# Side-chain substitutions in a minibinder for a radical SAM protein

The target is a bacterial radical SAM protein of the TIGR01212 family. Its site includes a helix bearing Tyr76, Arg79, Arg80 and Tyr81, a loop around Leu269, and a helical stretch from Lys284 to Asp290, numbered as in the sequence below.

Target sequence: MTHVVRSRYNSYGAYLKERFGCRVYKVIVDAGFTCPNRDGTVAVGGCTYCNNDSFRPEAVDRLRPIREQVASGIEYLRRRYRARKFIVYFQPFTNTYAPLERLIPLYESALDHPEVIGLAVGTRPDCVDDAKIAWFEALARTSFVTLEYGLESIYDRTLARINRGHDYAAWLDAVARTRGRGIHLCAHLILGFPWESRDEMLAMAPALSGVGIDFLKLHHLHVVRHTALGREYQREPFPVLAYQEYLDLVAEFLERLNPAIRLERLFGLAPDSELIAPRWGKTKAEIQHDIEQNLAQRDTYQGRLYAERREIDPVAGRGPRLRQVEAVTGGEHASGKRRPPELHGRGEVS

Starting minibinder, 88 residues: MKLEELGFVYIKTLTKDEIIEKLRYVLGPEKLFELVPEKDGDIKYLFIEYLNSDDDDEQPFVAELNPDDPNKWDVYDQDPDVEASLFI

Here is the predicted structure of the unmutated complex.
């Protein structure tokens, strides 16, 4: 009865379950958008690791209305999972890549269902403007709103190599314009590009720790069929992360990450039919368990090596004071308030 | 509705005993469960019933009966970011 399993990282899923009283499920919808790095606006060909066309099996003109996609997904999840609360996730392509007046009806139709508690919108940092951000800010007063600005890497050479069509500075600007408005911000990182060193991958944890994101998705690099990267790999295989290597990399990354940032995922999955490498032979549940076991065996936790940083004011010549951060690994305690660790940045955490 | 439309990714085809083995590994010795066969129309699937937790409703994966082998189950995990991992 009294055995308490320690949490060694700050889980997004646990956060939602605590906040909303049950597991919250995502209902994925396809609104028929494309991306500016595909249509010639900033680039052509799309990201080199991406096979979005393989994941959109229907022609765009045959997509069902958003309201119908939501209703169908909710009914399935209610029947099979006894699901009760949902976030509608505009996931494929760039979901703010239209004038605001065309976006609003789509987002509102997703929110009409009474069991939908909020919205998550996957987009690019170069596809939001002040009017869109203001609209999401207003929505966030009554709904759980997340904007996911794709990043993949903080290194401009990587962003260019994978054909993102923007740089890290553009991503930082989008985050700065969005933060502090009640909108939750999520970054997505890929670990394991063969031209990034282990030290470069680990350095992204402290780099993202102070920029104002709420959530982080970690994903190991997948080499998949029908992509430019996949064709490159098949011609001349390059190293990909081995399983234990990834477990250790995630542990070390989490040690350096601000403990207030909630991890939405620690790894990704690819369809077996599309995956070329790596082939670890593990289920999602096994990978999740093994990551947690590795943290426990190391006796480590998110934020153990995190040091508070603040922006230095170049005019005044003095940076902000560092703050202490409470460790995440203290475990869940019944009914008592827990103070998140305060190690760096934004204010006391009680 | 197809599982792929909800962001589920096929992982592997396993026997019921293999699924139990993997669940015991990931859930640990303190979580007691049963795999309960259920139906949704013509689709037969396994639901995880937790025996010693009042508030545990987590289904770590979906297992649907393989159409070609009545002793095997097609295992899927939900990854709503499959296109994001290939797209974002």
């Amino acid at each position: 009865m009294t055995h308490v399993v320690r949490s060694r990282y700050n889980s997004y899923g646990a956060y939602l379950k605590e906040r909303f009283g049950c597991r919250v499920y995502k209902v994925i919808v396809d609104a028929g958008f494309t991306c500016p790095n595909r249509d010639g606006t900033v680039a052509v060909g799309g990201c080199t690791y991406c096979n979005n066309d393989s994941f959109r099996p229907e022609a765009v003109d045959r997509l069902r209305p958003i309201r119908e996609q939501v209703a169908s997904g909710i009914e399935y999840l209610r029947r099979r999972y006894r699901a009760r609360k949902f976030i509608v996730y505009f996931q494929p392509f760039t979901n703010t890549y239209a004038p605001l007046e065309r976006l609003i009806p789509l987002y509102e139709s997703a929110l009409d269902h009474p069991e939908v508690i909020g919205l998550a919108v996957g987009t690019r940092p170069d596809c939001v403007d002040d009017a869109k951000i203001a609209w999401f800010e207003a929505l966030a007063r009554t709904s759980f709103v997340t904007l996911e600005y794709g990043l993949e890497s903080i290194y401009d050479r990587t962003l260019a190599r994978i054909n993102r069509g923007h740089d890290y500075a553009a991503w930082l600007d989008a985050v700065a314009r969005t933060r502090g408005r009640g909108i939750h911000l999520c970054a997505h990182l890929i670990l394991g590009f063969p031209w990034e060193s282990r030290d470069e991958m680990l350095a992204m944890a402290p780099a993202l720790s102070g920029v104002g994101i709420d959530f982080l998705k970690l994903h190991h690099l997948h080499v998949v069929r029908h992509t430019a990267l996949g064709r490159e790999y098949q011609r001349e295989p390059f190293p990909v992360l081995a399983y234990q290597e990834y477990l250790d990399l995630v542990a070390e990354f989490l040690e350096r990450l601000n403990p207030a940032i909630r991890l939405e995922r620690l790894f990704g999955l690819a369809p077996d039919s599309e995956l070329i490498a790596p082939r670890w032979g593990k289920t999602k549940a096994e990978i999740q368990h093994d990551i947690e076991q590795n943290l426990a065996q190391r006796d480590t936790y998110q934020g153990r090596l995190y040091a508070e940083r603040r922006e230095i004011d170049p005019v005044a010549g003095r940076g902000p004071r560092l703050r202490q951060v409470e460790a995440v690994t203290g475990g869940e305690h019944a009914s008592g308030k827990r103070r998140p660790p305060e190690l760096h940045g934004r204010g006391e955490v009680s | 509705m197809k599982l792929e439309e909800l962001g589920f990714v096929y992982i592997k085809t396993l026997t019921k005993d293999e699924i139990i083995e993997k669940l015991r590994y990931v859930l640990g010795p303190e979580k007691l469960f049963e795999l309960v066969p259920e139906k949704d129309g013509d689709i037969k699937y396994l639901f995880i019933e937790y025996l010693n937790s009042d508030d545990d409703d987590e289904q770590p994966f979906v297992a649907e009966l393989n159409p070609d082998d009545p002793n095997k189950w097609d295992v899927y995990d939900q990854d709503p970011d499959v296109e994001a991992s290939l797209f974002i």

All structures and binding outcomes here are computed predictions, and none has been measured.

## What does Val82Ser do in a binder loop?

The modelled interaction gets weaker. Val82 rests against the target's Phe55, so a small polar serine may give up useful hydrophobic contact. The candidate has no reliable placement to confirm this.

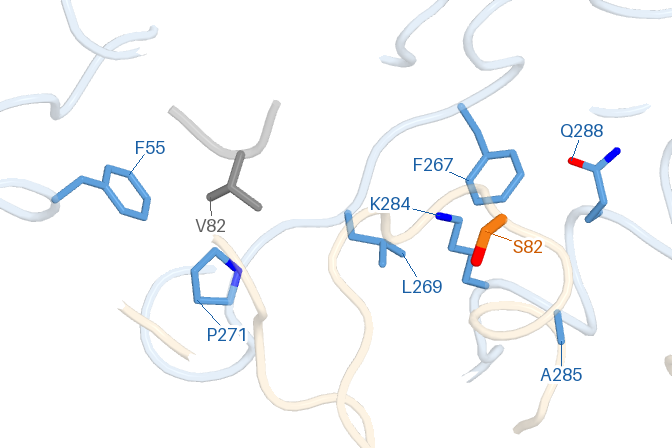
Val82Ser overlaid on the earlier pose near target Phe55 and Pro271, with the old side chain gray, the new one orange and target residues blue. These views use one predicted model apiece and draw its polar contacts as dashes; a bond that most other predictions lack is treated as absent in the text.

## How do Ile11Asn and Asp77Pro fare together?

Predicted binding weakens. Both are strand positions: Ile11 touches target Leu269 and Thr283, while Asp77 hydrogen-bonds to the backbone of target Lys284. Asparagine is less hydrophobic and proline can disrupt a strand, but the new pose is uncertain and either could be responsible.

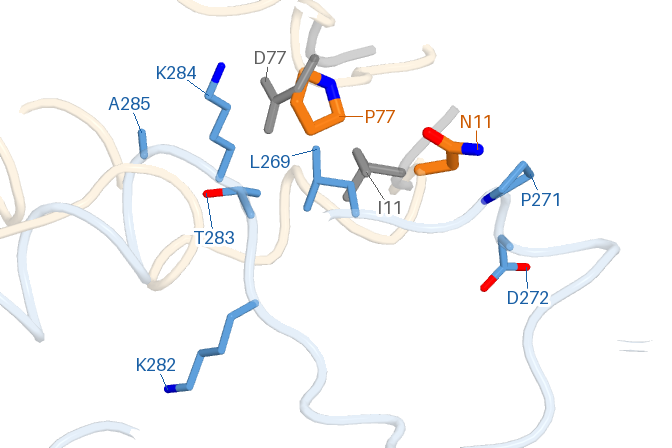
Ile11Asn and Asp77Pro overlaid on the earlier pose near target Leu269, Thr283 and Lys284.

## What happens with Val26Leu in the binder's helix?

This candidate has a weaker modelled interaction. Val26 nestles against target Ala285, Glu286 and His289. Leucine may fit that space less well, though its contacts cannot be established.

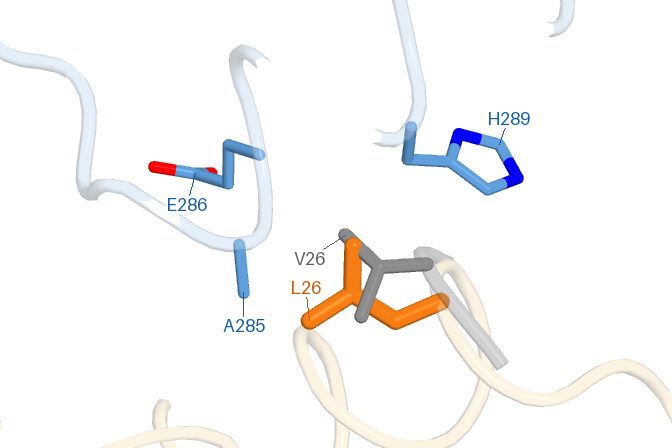
Val26Leu beside target Ala285, Glu286 and His289.

## And with Val26Glu?

The modelled interaction again gets weaker, with no dependable pose. Glutamate would bring negative charge near target Glu286. Since uncharged leucine also loses, valine's compact shape may be what matters.

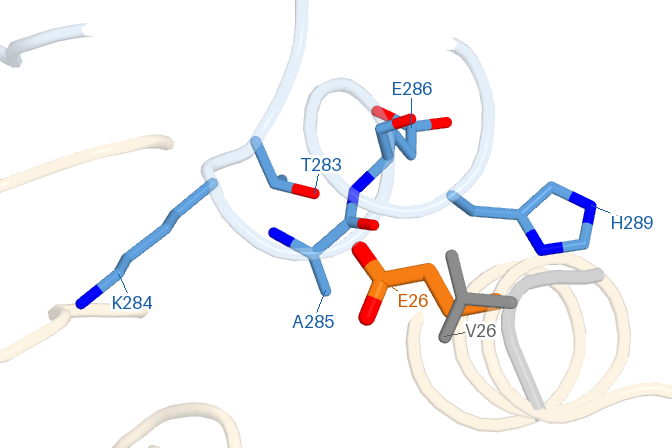
Val26Glu overlaid on the earlier pose near target Glu286 and His289.

## What comes of Val26Asn with Pro80Leu?

The pair weakens predicted binding. It replaces both the helix valine and a loop proline lying against target Lys26 and Ile28. The resulting pose is unresolved, and the two effects cannot be separated.

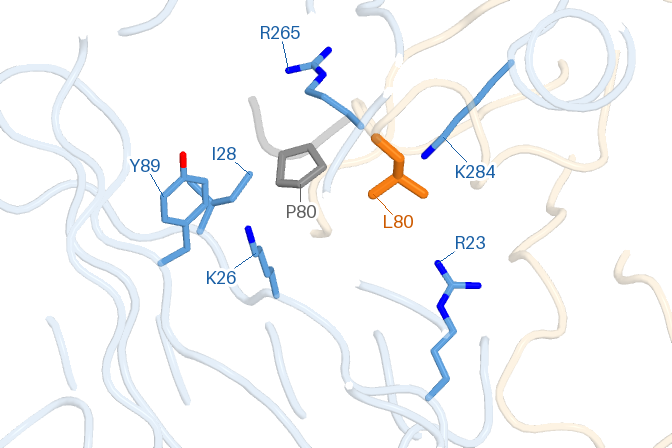
Pro80Leu overlaid on the earlier pose near target Lys26 and Ile28.

## How about Tyr25Leu with Asp77Trp?

The modelled interaction gets much weaker. Tyr25, in the binder's helix, touches target His289 and hydrogen-bonds to target Asp290. Leucine's side chain cannot make that bond, and tryptophan adds considerable bulk where Asp77 meets target Lys284. Either could hurt, but there is no trustworthy pose to inspect.

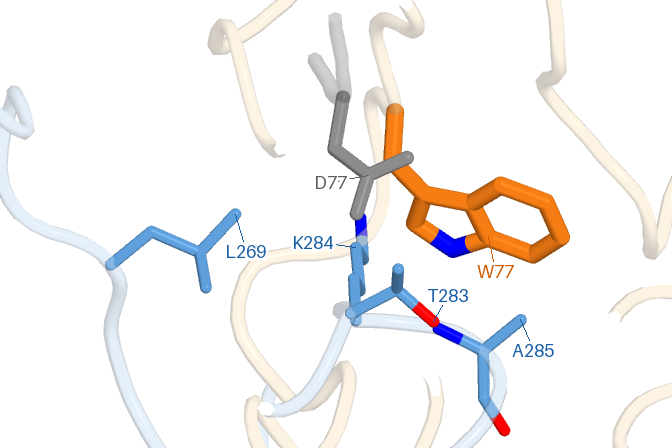
Asp77Trp overlaid on the earlier pose near target Leu269 and Lys284.

## What does Val62Asn do in the fourth strand?

The modelled interaction gets stronger, and this candidate replaces the start as the running best. Valine simply touches target Tyr81, whereas asparagine hydrogen-bonds to target Arg80 and Tyr81. An amide can both donate and accept hydrogen bonds, which probably suits this patch. The binder also shifts, gaining a salt bridge from Glu58 to target Arg23 and losing Ile11's contact with target Leu269.

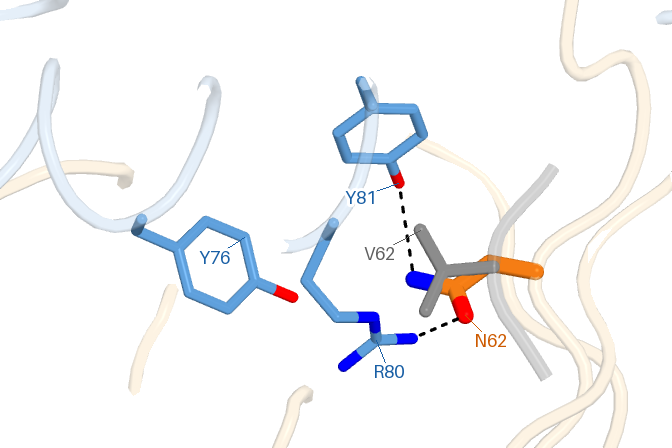
Val62Asn beside target Tyr76, Arg80 and Tyr81.

## What is the effect of Pro80Asn?

Predicted binding becomes much weaker, and the binder cannot be placed reliably. In the running best, Pro80 only grazes target Ile28, too little to explain the loss. Its rigid ring may instead hold the loop in shape.

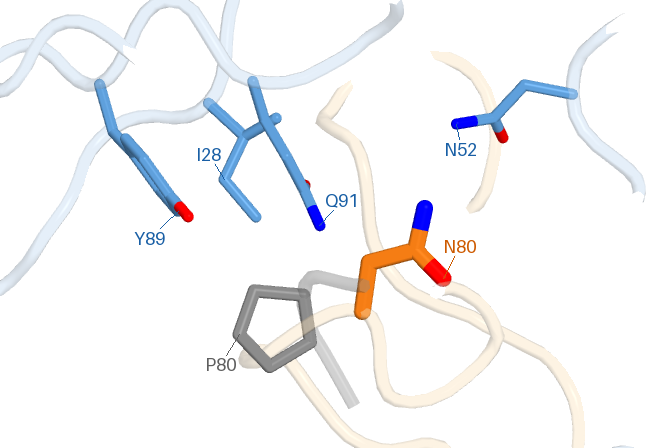
Pro80Asn near target Ile28 and Tyr89.

## Where do Tyr45Gln and Phe61Thr lead?

They lead to a much weaker modelled interaction and an uncertain pose. Tyr45, in the third strand, lies against target Arg80, while loop residue Phe61 has no lasting target contact. Removing these rings could cost interface packing, internal support or both.

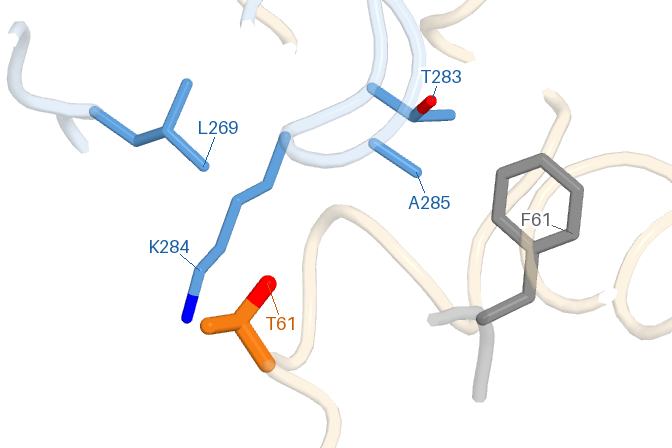
Phe61Thr overlaid on the earlier pose near target Thr283 and Ala285.

## What does Phe61Leu do alone?

It weakens the modelled interaction. Neither side chain consistently touches the target, so the effect is probably indirect. The binder moves: Asp56 gains a salt bridge to target Lys17, but Phe8 leaves target Tyr76 and Tyr81, and Glu58 loses target Arg23.

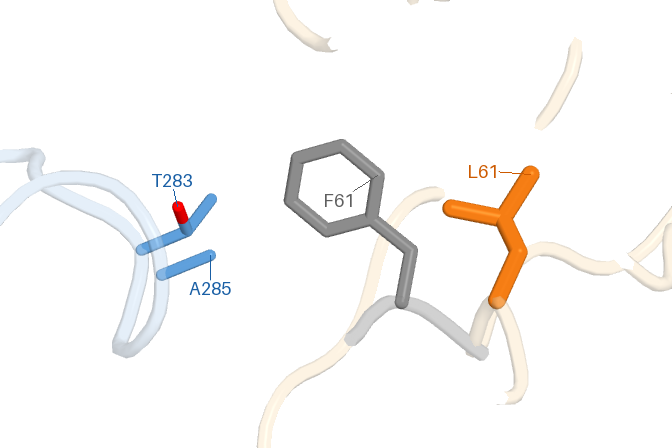
Phe61Leu near target Thr283 and Ala285.

## How do Tyr10Phe and Gln78Tyr turn out?

Predicted binding strengthens, and both join the running best. Position 10, in the first strand, only brushes target Asp272 with either ring. In the fifth strand, Gln78 hardly reaches target Lys284, whereas Tyr78 hydrogen-bonds to it through its own backbone and also bonds to the backbone of target Lys26.

The shifted pose adds hydrogen bonds from Lys12 to the backbone of target Gly281 and from Asp81 to target Tyr89. Tyrosine's reach is a plausible explanation, but neither substitution is tested alone.

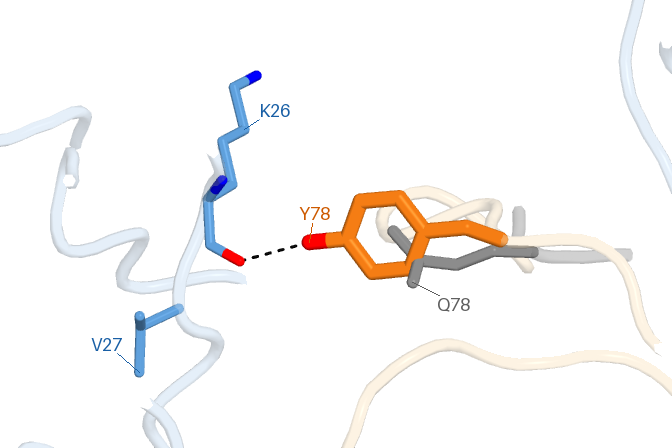
Gln78Tyr beside target Lys26 and Val27.

## What about Phe87Ile near the binder's C terminus?

The modelled interaction gets stronger, so this candidate becomes the running best. Neither loop residue holds a steady contact with the target. The pose adjusts and Glu58 gains a salt bridge to target Lys17, but local contacts do not explain the gain.

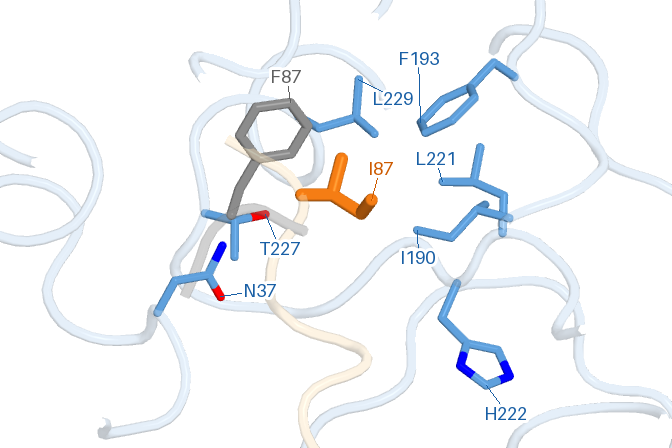
Phe87Ile with target Ile190, Phe193 and Leu229.

## What happens with Val82Gly?

Predicted binding weakens sharply. Val82 now leans on target Pro271, while glycine makes a backbone-to-backbone hydrogen bond with target Glu264. The binder shifts, forming some new contacts but losing those to target Ser72 and Gly281. As with serine, the loop may miss valine's branched hydrophobic side chain.

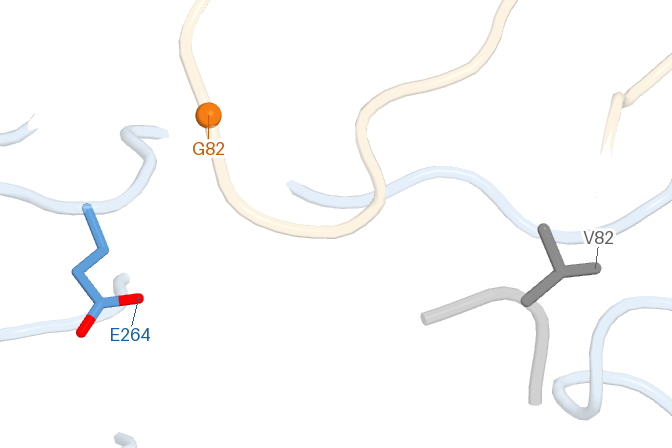
Val82Gly near target Glu264, with the old binder overlaid on the new pose.

## How does Leu86Ile fare?

The result is a weaker modelled interaction. Neither isomer makes persistent target contact from this loop, leaving the cause unclear. In the altered pose, Glu58 loses target Lys17, Asp79 loses its hydrogen bond to target Leu269, and Pro80 leaves target Tyr89.

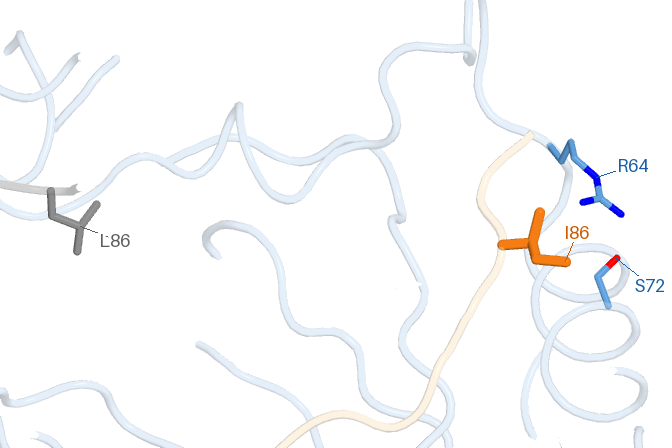
Leu86Ile with target Arg64 and Ser72, the old binder overlaid on the new pose.

## What follows from Asp40Trp with Asp77Tyr?

The modelled interaction gets far weaker. Asp40, in the second strand, forms salt bridges with target Arg79 and Arg80, while neutral tryptophan keeps no stable contact. Tyr77 touches target Leu269 and Lys284 but lacks aspartate's hydrogen bond to the Lys284 backbone. Either polar loss could contribute, as could the accompanying shift in pose.

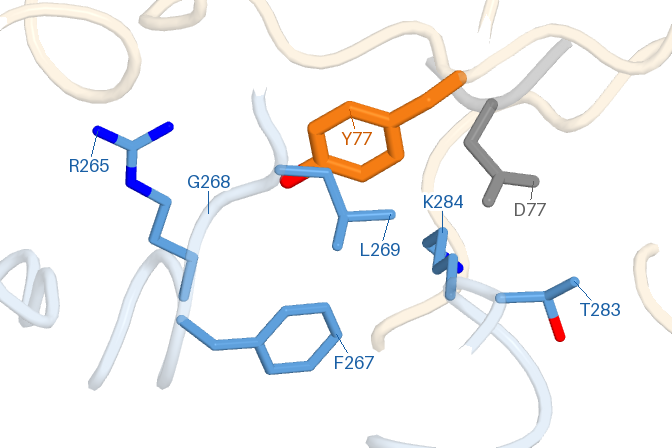
Asp77Tyr near target Leu269 and Lys284.

## What does the reversal Asn62Val show?

Restoring valine makes predicted binding much weaker. Asn62 now hydrogen-bonds to target Tyr76 and Arg80, whereas valine finds no regular partner. The binder also moves, and Val9 leaves target Pro271. The two opposite swaps agree in favoring the amide here.

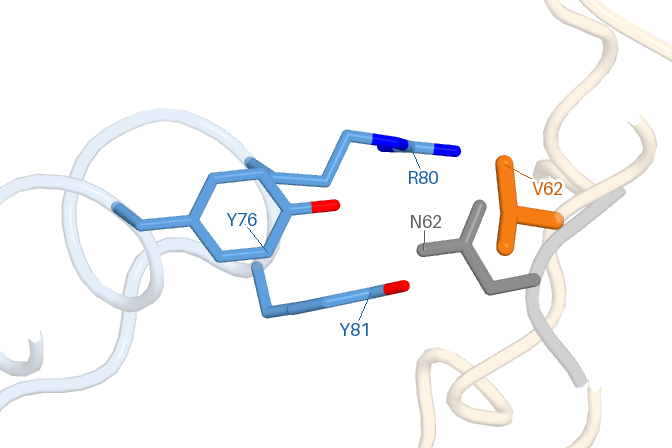
Asn62Val beside target Tyr76, Arg80 and Tyr81.

## What does Asp40Glu do?

The modelled interaction is essentially unchanged, and the running best keeps aspartate. Glutamate retains the salt bridge to target Arg79 but not Arg80, and Glu58 loses its bridge to target Lys17. Keeping a negative charge near Arg79 may be enough.

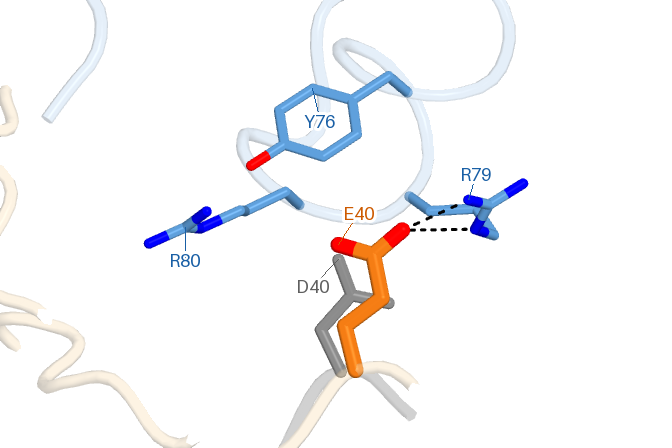
Asp40Glu beside target Arg79 and Arg80.

## The overall best design

The best design carries Tyr10Phe, Val62Asn, Gln78Tyr and Phe87Ile. Its modelled interaction is much stronger than that of the start, and its interface is predicted with confidence.

Final sequence: MKLEELGFVFIKTLTKDEIIEKLRYVLGPEKLFELVPEKDGDIKYLFIEYLNSDDDDEQPFNAELNPDDPNKWDVYDYDPDVEASLII

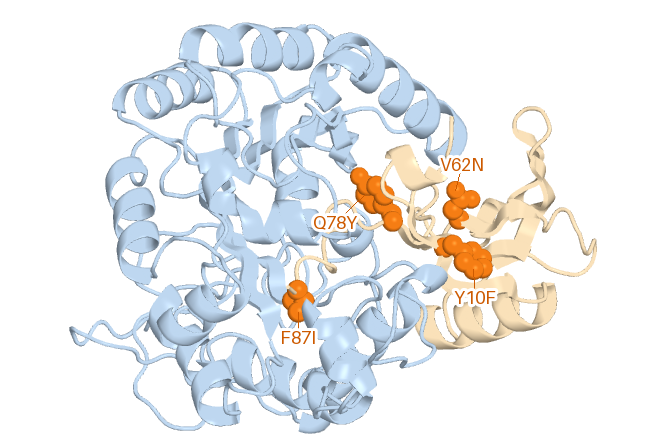
The final complex, with the target pale blue, the binder pale orange and the substituted side chains as orange spheres.

## What this target wants from a binder

Along the target's Tyr76–Tyr81 helix, the predictions favor a mix of packing and polar partners. The clearest preference is for a hydrogen-bonding asparagine over valine at binder position 62. Either acid serves at position 40, facing target Arg79, while binder Phe8 and Tyr45 supply aromatic contact.

Against the target's Lys284–Asp290 stretch, they favor compact valine at binder position 26 over leucine or glutamate. Binder Tyr25, Asp77 and Tyr78 contribute hydrogen bonds, although each is tested only in paired substitutions.

In the binder's C-terminal loop, the predictions favor rigid Pro80 and hydrophobic Val82, beside the salt bridges from Asp79 and Asp81 to target Arg265 and Lys217. They argue against asparagine at 80 and serine or glycine at 82. They also caution against treating positions without steady target contact as free to change: Phe61, Leu86 and Ile87 are each preferred to another hydrophobic residue, possibly through effects on the binder's shape or pose.